Fitting a nanobody to the sheet of a PAS domain

An exposed beta sheet poses an awkward chemical problem: a binder must cover its nonpolar side chains without stranding the polar groups among them away from water. The target here, a PAS domain-containing protein from an Actinomycetes bacterium, offers such a surface, rich in phenylalanine, isoleucine and proline. All structures and outcomes below are computed, and none has been checked by experiment.

Target sequence: MSNLATPAFLVGLDGTLVFYNEAAAELLGVGFEEAGPMAAEEWAGRFDPVGIEGEDVPLDELPLGIALIEGRPAHRALRIRAATGEVQTIEATAFPIVGHEGRSGAIAIFWSVAS

Starting nanobody: QVQLQESGGGLVMTGGSLRLSCAVSGRTDDINVVAWFRQAPGKEREFVSGMVYEGPLSYSADSVKDRFTISRDKTKNTVYLQMNSLKPEDTAVYYCAAIAVLRNPYTGELRLQFYWGQGTQVTVSS

Co-folded model of the target and the binder:
């Protein structure tokens, strides 16, 4: 089995990043074991996600926001800033998590795309 | 704890179709998302199609959205990828993945766990 992991976020209903994997840690510049949970404004500020033409994207229009608010999968190409300072184009897809009491958060996966 | 077994790959002509299967077994209660990824020679593994495990909600990457469909047979615990109108650029090893949300029994903290199959080769020839 390949050990390659796709960067992934797990967020709660309020957008708090409650877990992220090692692949995502490389982009954030800090491992989850060290940083712990992260408020939405904090991880959005670190990633600085914008549209592929540099336009501002409100948090509720990002795939995670759509999954949390509208309860449906969503996808968008974005530019983000890695912890290295490098701007990368990624594709992000988010899926709502539904527990026994209704929606309970969302999972996002994302991957780099060529230019 | 979760095991994934892919099948259905092979050699196919441009314009042809294949259906990949991913048998899901083990402790499936915590699975939230199932997805297909692919990796072409010399390229990074990329997302193809995914769905909410419990429901019909799905998304496929733009490059395949009109040609590939993910689905699940709940009675067989099997996830499918129906691939139509195949092109040479679809040639890759296709991997089934399951994403689970796990709770640490001592701390209550949540974590994501990816489970991967071994992959199945799809080759699309001219």
């Amino acid at each position: 089995m390949s050990n390659l992991a796709t960067p992934a976020f797990l967020v709660g209903l309020d957008g708090t990043l409650v877990f992220y994997n090692e692949a995502a840690a490389e982009l954030l510049g800090v491992g989850f074991e060290e940083a712990g949970p992260m408020a939405a404004e904090e991880w959005a500020g670190r990633f600085d996600p914008v549209g592929i033409e540099g336009e501002d994207v409100p948090l509720d229009e990002l795939p995670l926001g759509i999954a949390l608010i509208e309860g449906r999968p969503a996808h968008r190409a974005l530019r983000i800033r890695a912890a290295t300072g490098e701007v990368q184009t990624i594709e992000a897809t988010a899926f709502p998590i539904v527990g026994h009491e209704g929606r309970s958060g969302a999972i996002a996966i994302f991957w780099s795309v060529a230019s | 704890q979760v095991q994934l077994q892919e099948s259905g790959g092979g050699l196919v002509m441009t314009g042809g179709s294949l259906r990949l299967s991913c048998a899901v077994s083990g402790r499936t209660d915590d699975i939230n998302v199932v997805a297909w990824f692919r990796q072409a020679p010399g390229k990074e593994r990329e997302f193809v199609s995914g769905m909410v495990y419990e429901g019909p909600l799905s998304y496929s990457a733009d490059s395949v959205k009109d040609r590939f469909t993910i689905s699940r047979d709940k009675t067989k615990n099997t996830v499918y990828l129906q691939m139509n109108s195949l092109k040479p650029e679809d040639t890759a090893v296709y991997y089934c993945a399951a994403i689970a949300v796990l709770r640490n029994p001592y701390t209550g903290e949540l974590r994501l766990q990816f489970y991967w199959g071994q992959g199945t080769q799809v080759t699309v020839s001219s």

Numbering runs sequentially along each chain and follows no antibody scheme. The nanobody uses both its framework and its variable loops, CDR1, CDR2 and CDR3. Each trial mutates the best design so far, called the incumbent, and is compared with it.

Trial 1 combines p.Asn32Gln in CDR1 with p.Leu57Thr in CDR2, and the model suggests that the pair leaves affinity higher than before. Asn32 lies against target Ile107, whereas the longer glutamine reaches target Ile97 and hydrogen-bonds to the backbone of Val98. Position 57 touches target Pro73 either way. The new hydrogen bond is a plausible contributor, but the mutations cannot be credited separately. Both are carried forward.

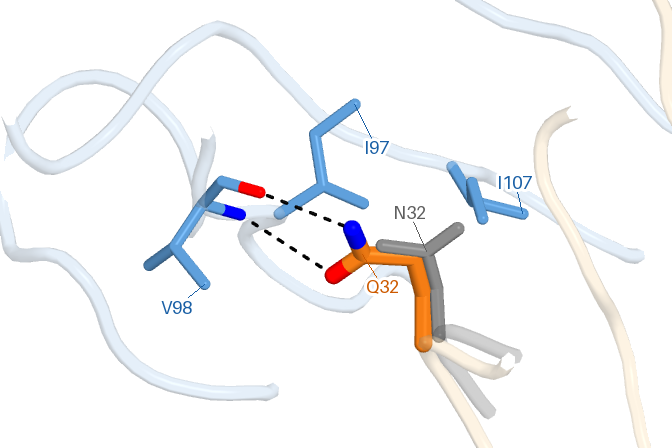
Binder p.Asn32Gln beside target Ile97, Val98 and Ile107, with the old side chain gray, the new one orange and target residues blue. The close-ups each come from a single predicted structure, whose polar contacts are dashed; the text follows the consensus of the predictions, so the two can differ.

Trial 2 makes p.Thr57Asp, which is predicted to be beneficial as far as binding goes. Aspartate brings a negative charge to CDR2 but rests on target loop residue Pro73 just as threonine does, while binder Phe114 loses touch with target Ile109. These contacts do not explain the gain. Asp57 joins the incumbent.

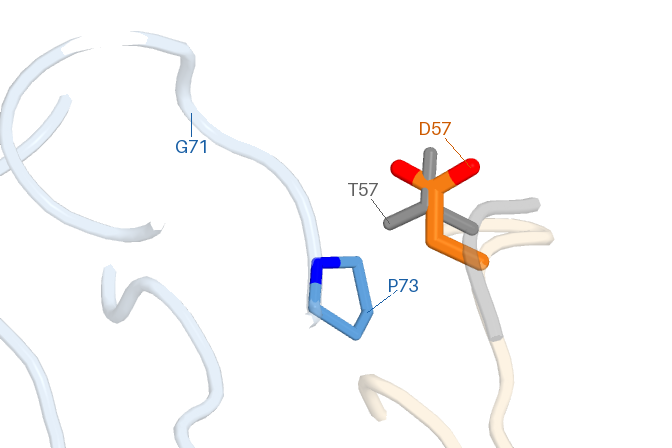
Binder p.Thr57Asp beside target Gly71 and Pro73.

In trial 3, the p.Gln32Val variant is expected to associate far less readily than the incumbent. Valine still meets target Ile97, but its side chain cannot hydrogen-bond to the Val98 backbone. New contacts elsewhere fail to compensate, which suggests that glutamine's reach and polar tip matter here. Gln32 stays.

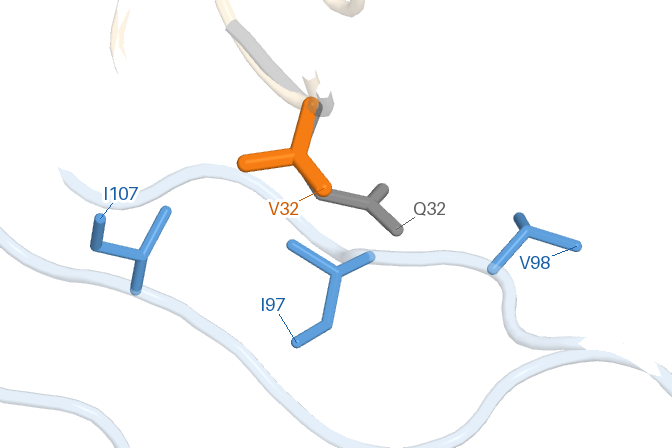
Binder p.Gln32Val with target Ile97, Val98 and Ile107.

Trial 4 introduces p.Gly50Gln in CDR2, and here the mutation sharply lowers predicted binding. Gly50 only grazes target Phe95, and the mutant cannot be placed reliably on the target. Glycine may be valuable for the room it leaves, letting the sheet approach closely, so a residue with little contact is not necessarily free to change. Gly50 is kept.

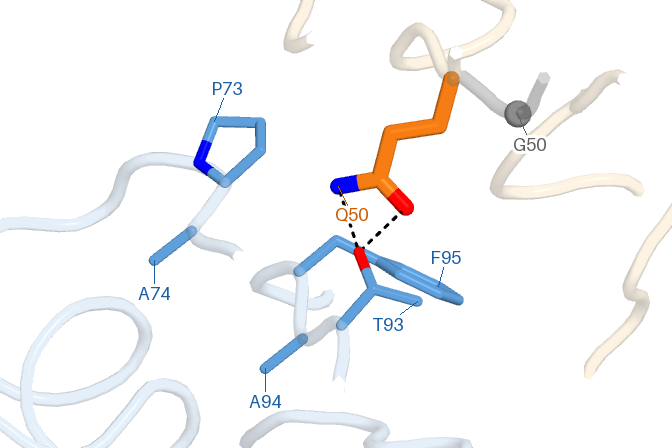
Binder p.Gly50Gln near target Pro73, Thr93 and Phe95.

In trial 5, the computed outcome of p.Phe114Leu is a loss of engagement. The CDR3 phenylalanine covers Ala8 on a target strand, while leucine contacts the target's loop residue Thr6 instead, and other contacts rearrange. A broad ring probably suits the space over a small alanine better than a branched chain does. The mutation is dropped.

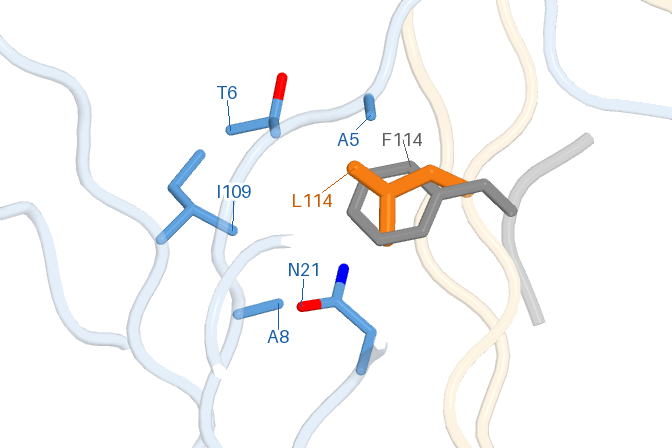
Binder p.Phe114Leu among target Thr6, Ala8 and Ile109.

For trial 6, the model suggests that p.Arg111Gln leaves affinity about where it was. Both CDR3 side chains lean on target Phe19, presumably through their methylene groups. The starting design's salt bridge from Arg111 to target Glu33 is already absent in the incumbent, which may be why the charge seems dispensable. With no clear gain, Arg111 remains.

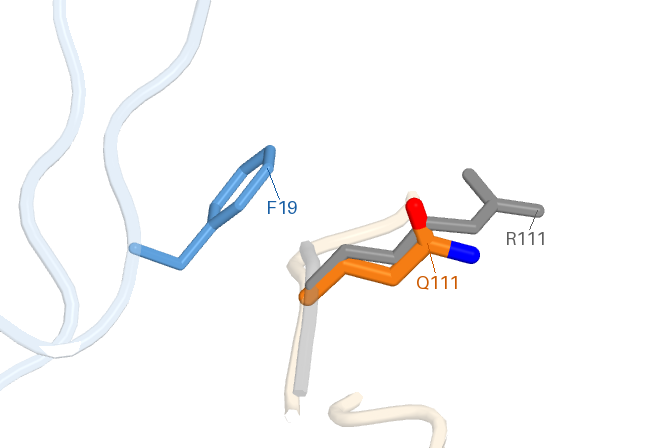
Binder p.Arg111Gln beside target Phe19.

Trial 7 tests p.Phe114Tyr, which is detrimental to modelled binding. The ring keeps its contact with target Ala8, and the residue gains a hydrogen bond to the backbone of target Thr6. One possible reading is that the bond does not repay the cost of taking a hydroxyl out of water. Phe114 is retained.

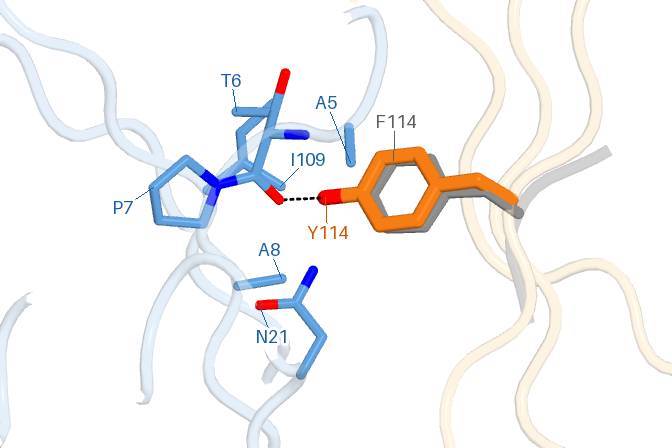
Binder p.Phe114Tyr with target Thr6, Ala8 and Asn21.

Trial 8 pairs p.Gly50Arg with p.Arg111Lys, giving a variant predicted to associate far less readily than the incumbent. No trustworthy arrangement emerges, so the fate of the contacts with target Phe95 and Phe19 is unknown. Crowding at position 50 would fit trial 4, although lysine's share cannot be separated out. Neither mutation is kept.

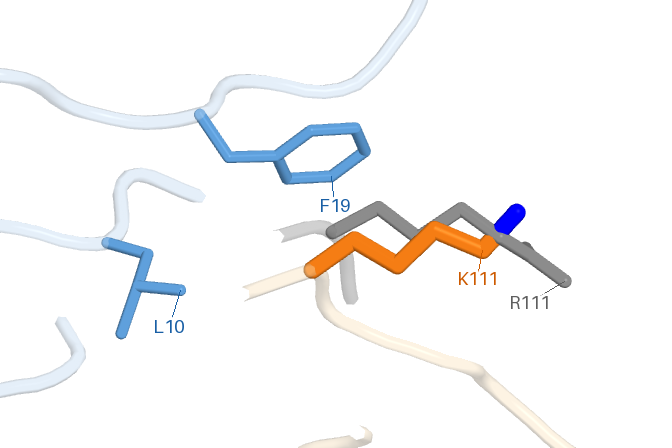
Binder p.Arg111Lys near target Leu10 and Phe19.

In trial 9, p.Asp57Asn and p.Ser58Arg together greatly lower predicted binding. Position 57 still sits on target Pro73, and position 58 still only brushes it. Elsewhere, binder Val52 loses target Pro96 and binder Val101 loses target Ile107. Removing a negative charge and adding a positive one next door might shift how CDR2 sits, but either mutation could be responsible. Both are discarded.

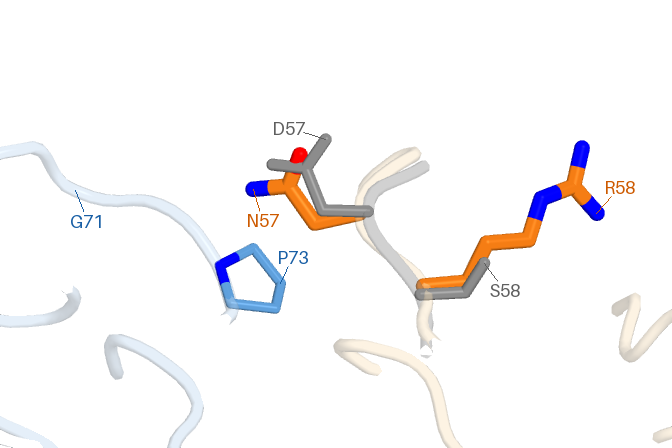
Binder p.Asp57Asn and p.Ser58Arg beside target Gly71 and Pro73.

Trial 10 combines p.Gly50Arg and p.Arg111Gln, and the computed outcome for engagement is a large loss. The incumbent's residues lie by target Phe95 and Phe19, respectively, but the mutant complex is too uncertain to interpret. Since p.Arg111Gln alone is about neutral, the arginine at position 50 is the likely cause, perhaps again through its bulk. The incumbent stands.

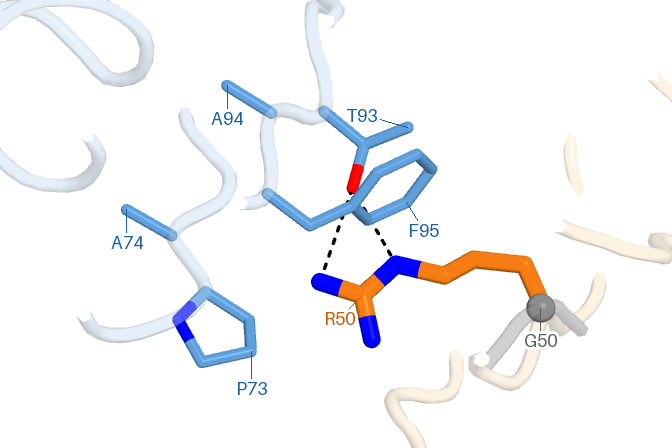
Binder p.Gly50Arg near target Ala74, Thr93 and Phe95.

In trial 11, the model suggests that p.Leu110Glu leaves affinity roughly unchanged. This CDR3 leucine presses against target Leu10, whereas glutamate merely skims target Leu10, Val18 and Phe19. Trading a nonpolar contact for a charge so cheaply suggests a rim position, where a carboxylate can stay hydrated. Leu110 stays.

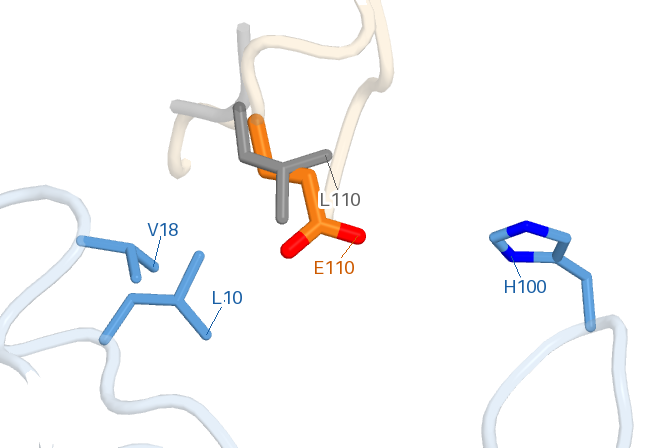
Binder p.Leu110Glu with target Leu10, Val18 and His100.

Trial 12 makes p.Leu112Thr, which is predicted to be neutral for binding. Leu112, in CDR3, nestles among target Ala8, Leu10, Phe19 and Ile107. The smaller threonine gives up Ala8 but keeps the rest, while binder Ile99 replaces Val101 against target Ile107 and binder Phe114 regains target Ile109. Those adjustments may offset the lost bulk. The mutation is not adopted.

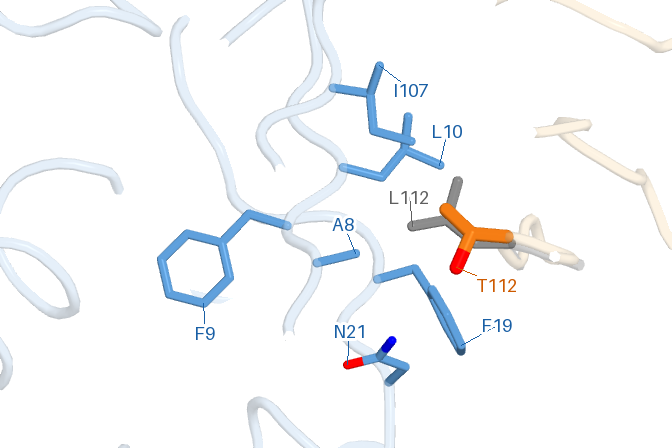
Binder p.Leu112Thr among target Ala8, Leu10, Phe19 and Ile107.

In trial 13, the p.Phe114Arg variant is expected to associate much less readily than the incumbent. Where phenylalanine covers target Ala8, arginine yields no dependable bound structure. A charged group would probably be costly to bury on this largely nonpolar patch, in keeping with the milder penalty for tyrosine. Phe114 remains.

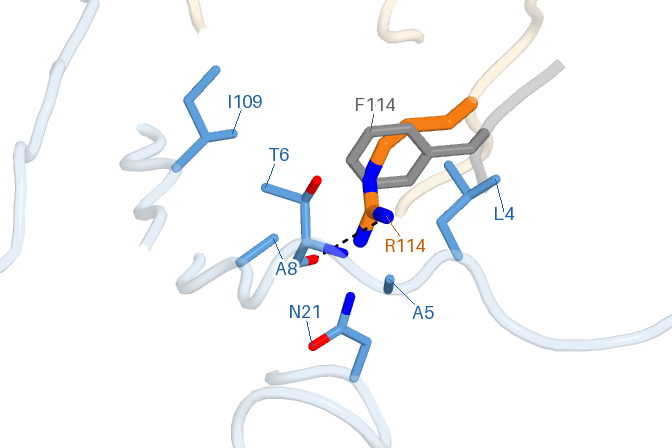
Binder p.Phe114Arg near target Thr6, Ala8 and Ile109.

Trial 14 joins p.Leu112Trp to p.Phe114Met, and here predicted binding falls steeply. The original residues meet over target Ala8, but their replacements cannot be located with confidence. Tryptophan may overfill the space by target Phe19 and Ile107, methionine may miss the ring's flat fit, or both may hurt. Neither is carried forward.

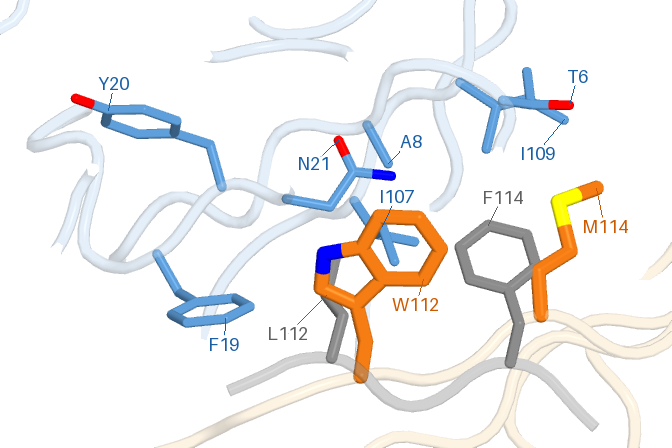
Binder p.Leu112Trp and p.Phe114Met with target Ala8, Phe19, Ile107 and Ile109.

In trial 15, the modelled outcome of p.Asp57Ala is weaker engagement. Alanine preserves the contact with target Pro73, binder Phe114 picks up target Ile109, and binder Trp116 hydrogen-bonds to the backbone of target Leu4. Nothing in these contacts accounts for the loss, a reminder that added contacts need not mean a better interface. Asp57 is kept.

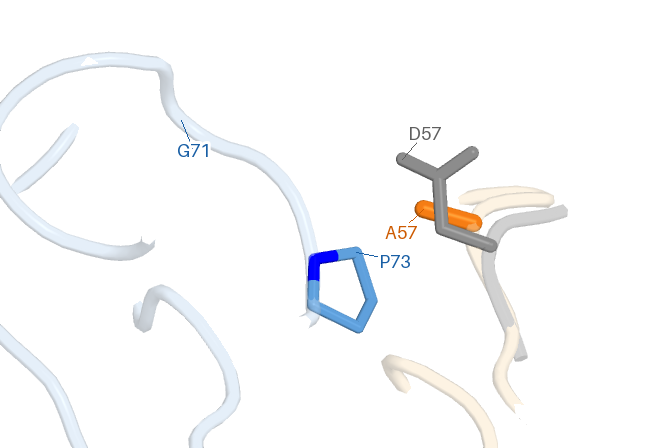
Binder p.Asp57Ala beside target Gly71 and Pro73.

For trial 16, the model suggests that p.Ser58Trp leaves affinity much as before. Despite their very different sizes, serine and tryptophan both make only glancing contact with target Pro73. This CDR2 side chain probably points away from the interface, where extra nonpolar surface buys little. Ser58 stays.

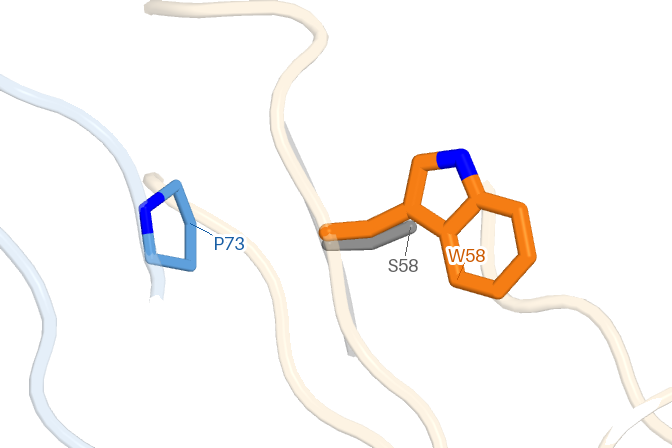
Binder p.Ser58Trp near target Pro73.

Trial 17 introduces p.Tyr59Val, which is beneficial as far as predicted binding goes. The CDR2 tyrosine lies against target His75 and Thr93, while valine contacts target Pro73, Ala74, His75 and Phe95. Binder Val52 lets go of target Phe95, and binder Phe114 regains target Ile109. A compact, branched side chain may let this region settle more snugly onto the sheet. Val59 enters the incumbent.

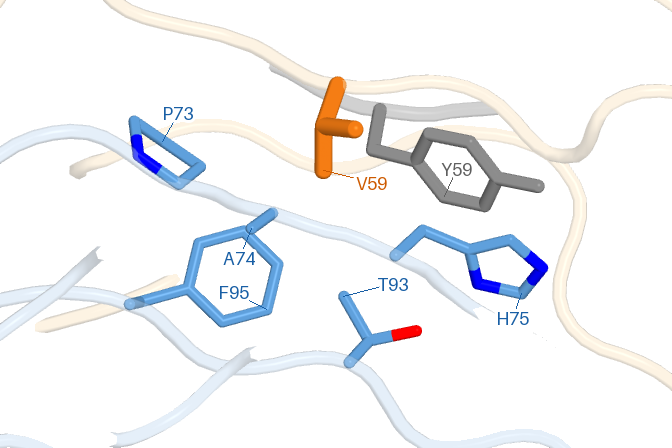
Binder p.Tyr59Val among target Pro73, Ala74, His75, Thr93 and Phe95.

In trial 18, the p.Asp57Tyr variant is predicted to associate about as readily as the new incumbent. Both side chains rest on target Pro73. A negative charge therefore seems unnecessary here, at least alongside Val59, and the contacts leave this position's preferences unexplained. Asp57 is retained.

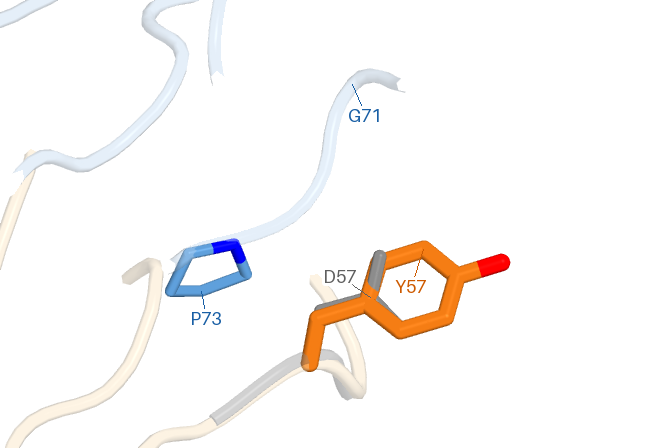
Binder p.Asp57Tyr beside target Gly71 and Pro73.

The best design overall carries p.Asn32Gln, p.Leu57Asp and p.Tyr59Val. It is predicted to bind far better than the starting nanobody, and its interface is modelled with confidence.

Final sequence: QVQLQESGGGLVMTGGSLRLSCAVSGRTDDIQVVAWFRQAPGKEREFVSGMVYEGPDSVSADSVKDRFTISRDKTKNTVYLQMNSLKPEDTAVYYCAAIAVLRNPYTGELRLQFYWGQGTQVTVSS

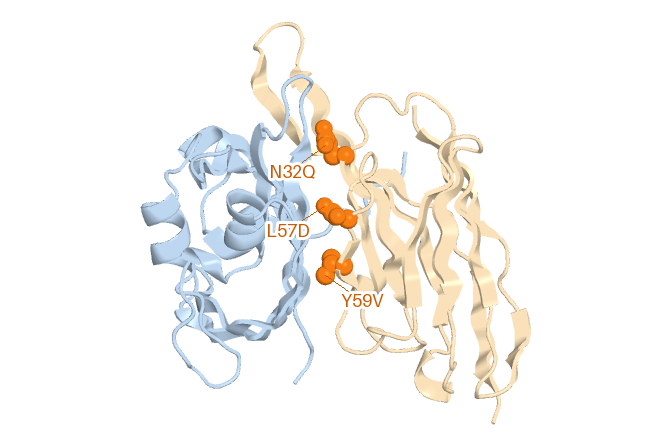
The whole final complex, with the target pale blue, the binder pale orange and the side chains that differ from the start as orange spheres.

The predictions favor a binder that spreads well-fitted nonpolar side chains across the sheet. Framework Phe37 covers target Ile109, and framework Phe47 covers target His75, Thr93, Phe95 and Trp111, though neither is tested by mutation. In CDR3, position 114 prefers phenylalanine over target Ala8 and Ile109, and position 112 accepts leucine or threonine against target Leu10, Phe19 and Ile107. In CDR1, glutamine at 32 supplies a polar link to the target backbone. CDR2 fares best with glycine at 50, compact valine at 59, and aspartate or tyrosine at 57.

Binder positions 58, 110 and 111 tolerate the single mutations tried, without predicted gain. The predictions argue against long side chains at 50, valine at 32, alanine or threonine at 57, and leucine, tyrosine or especially arginine at 114. They also disfavor pairing Asn57 with Arg58, or Trp112 with Met114.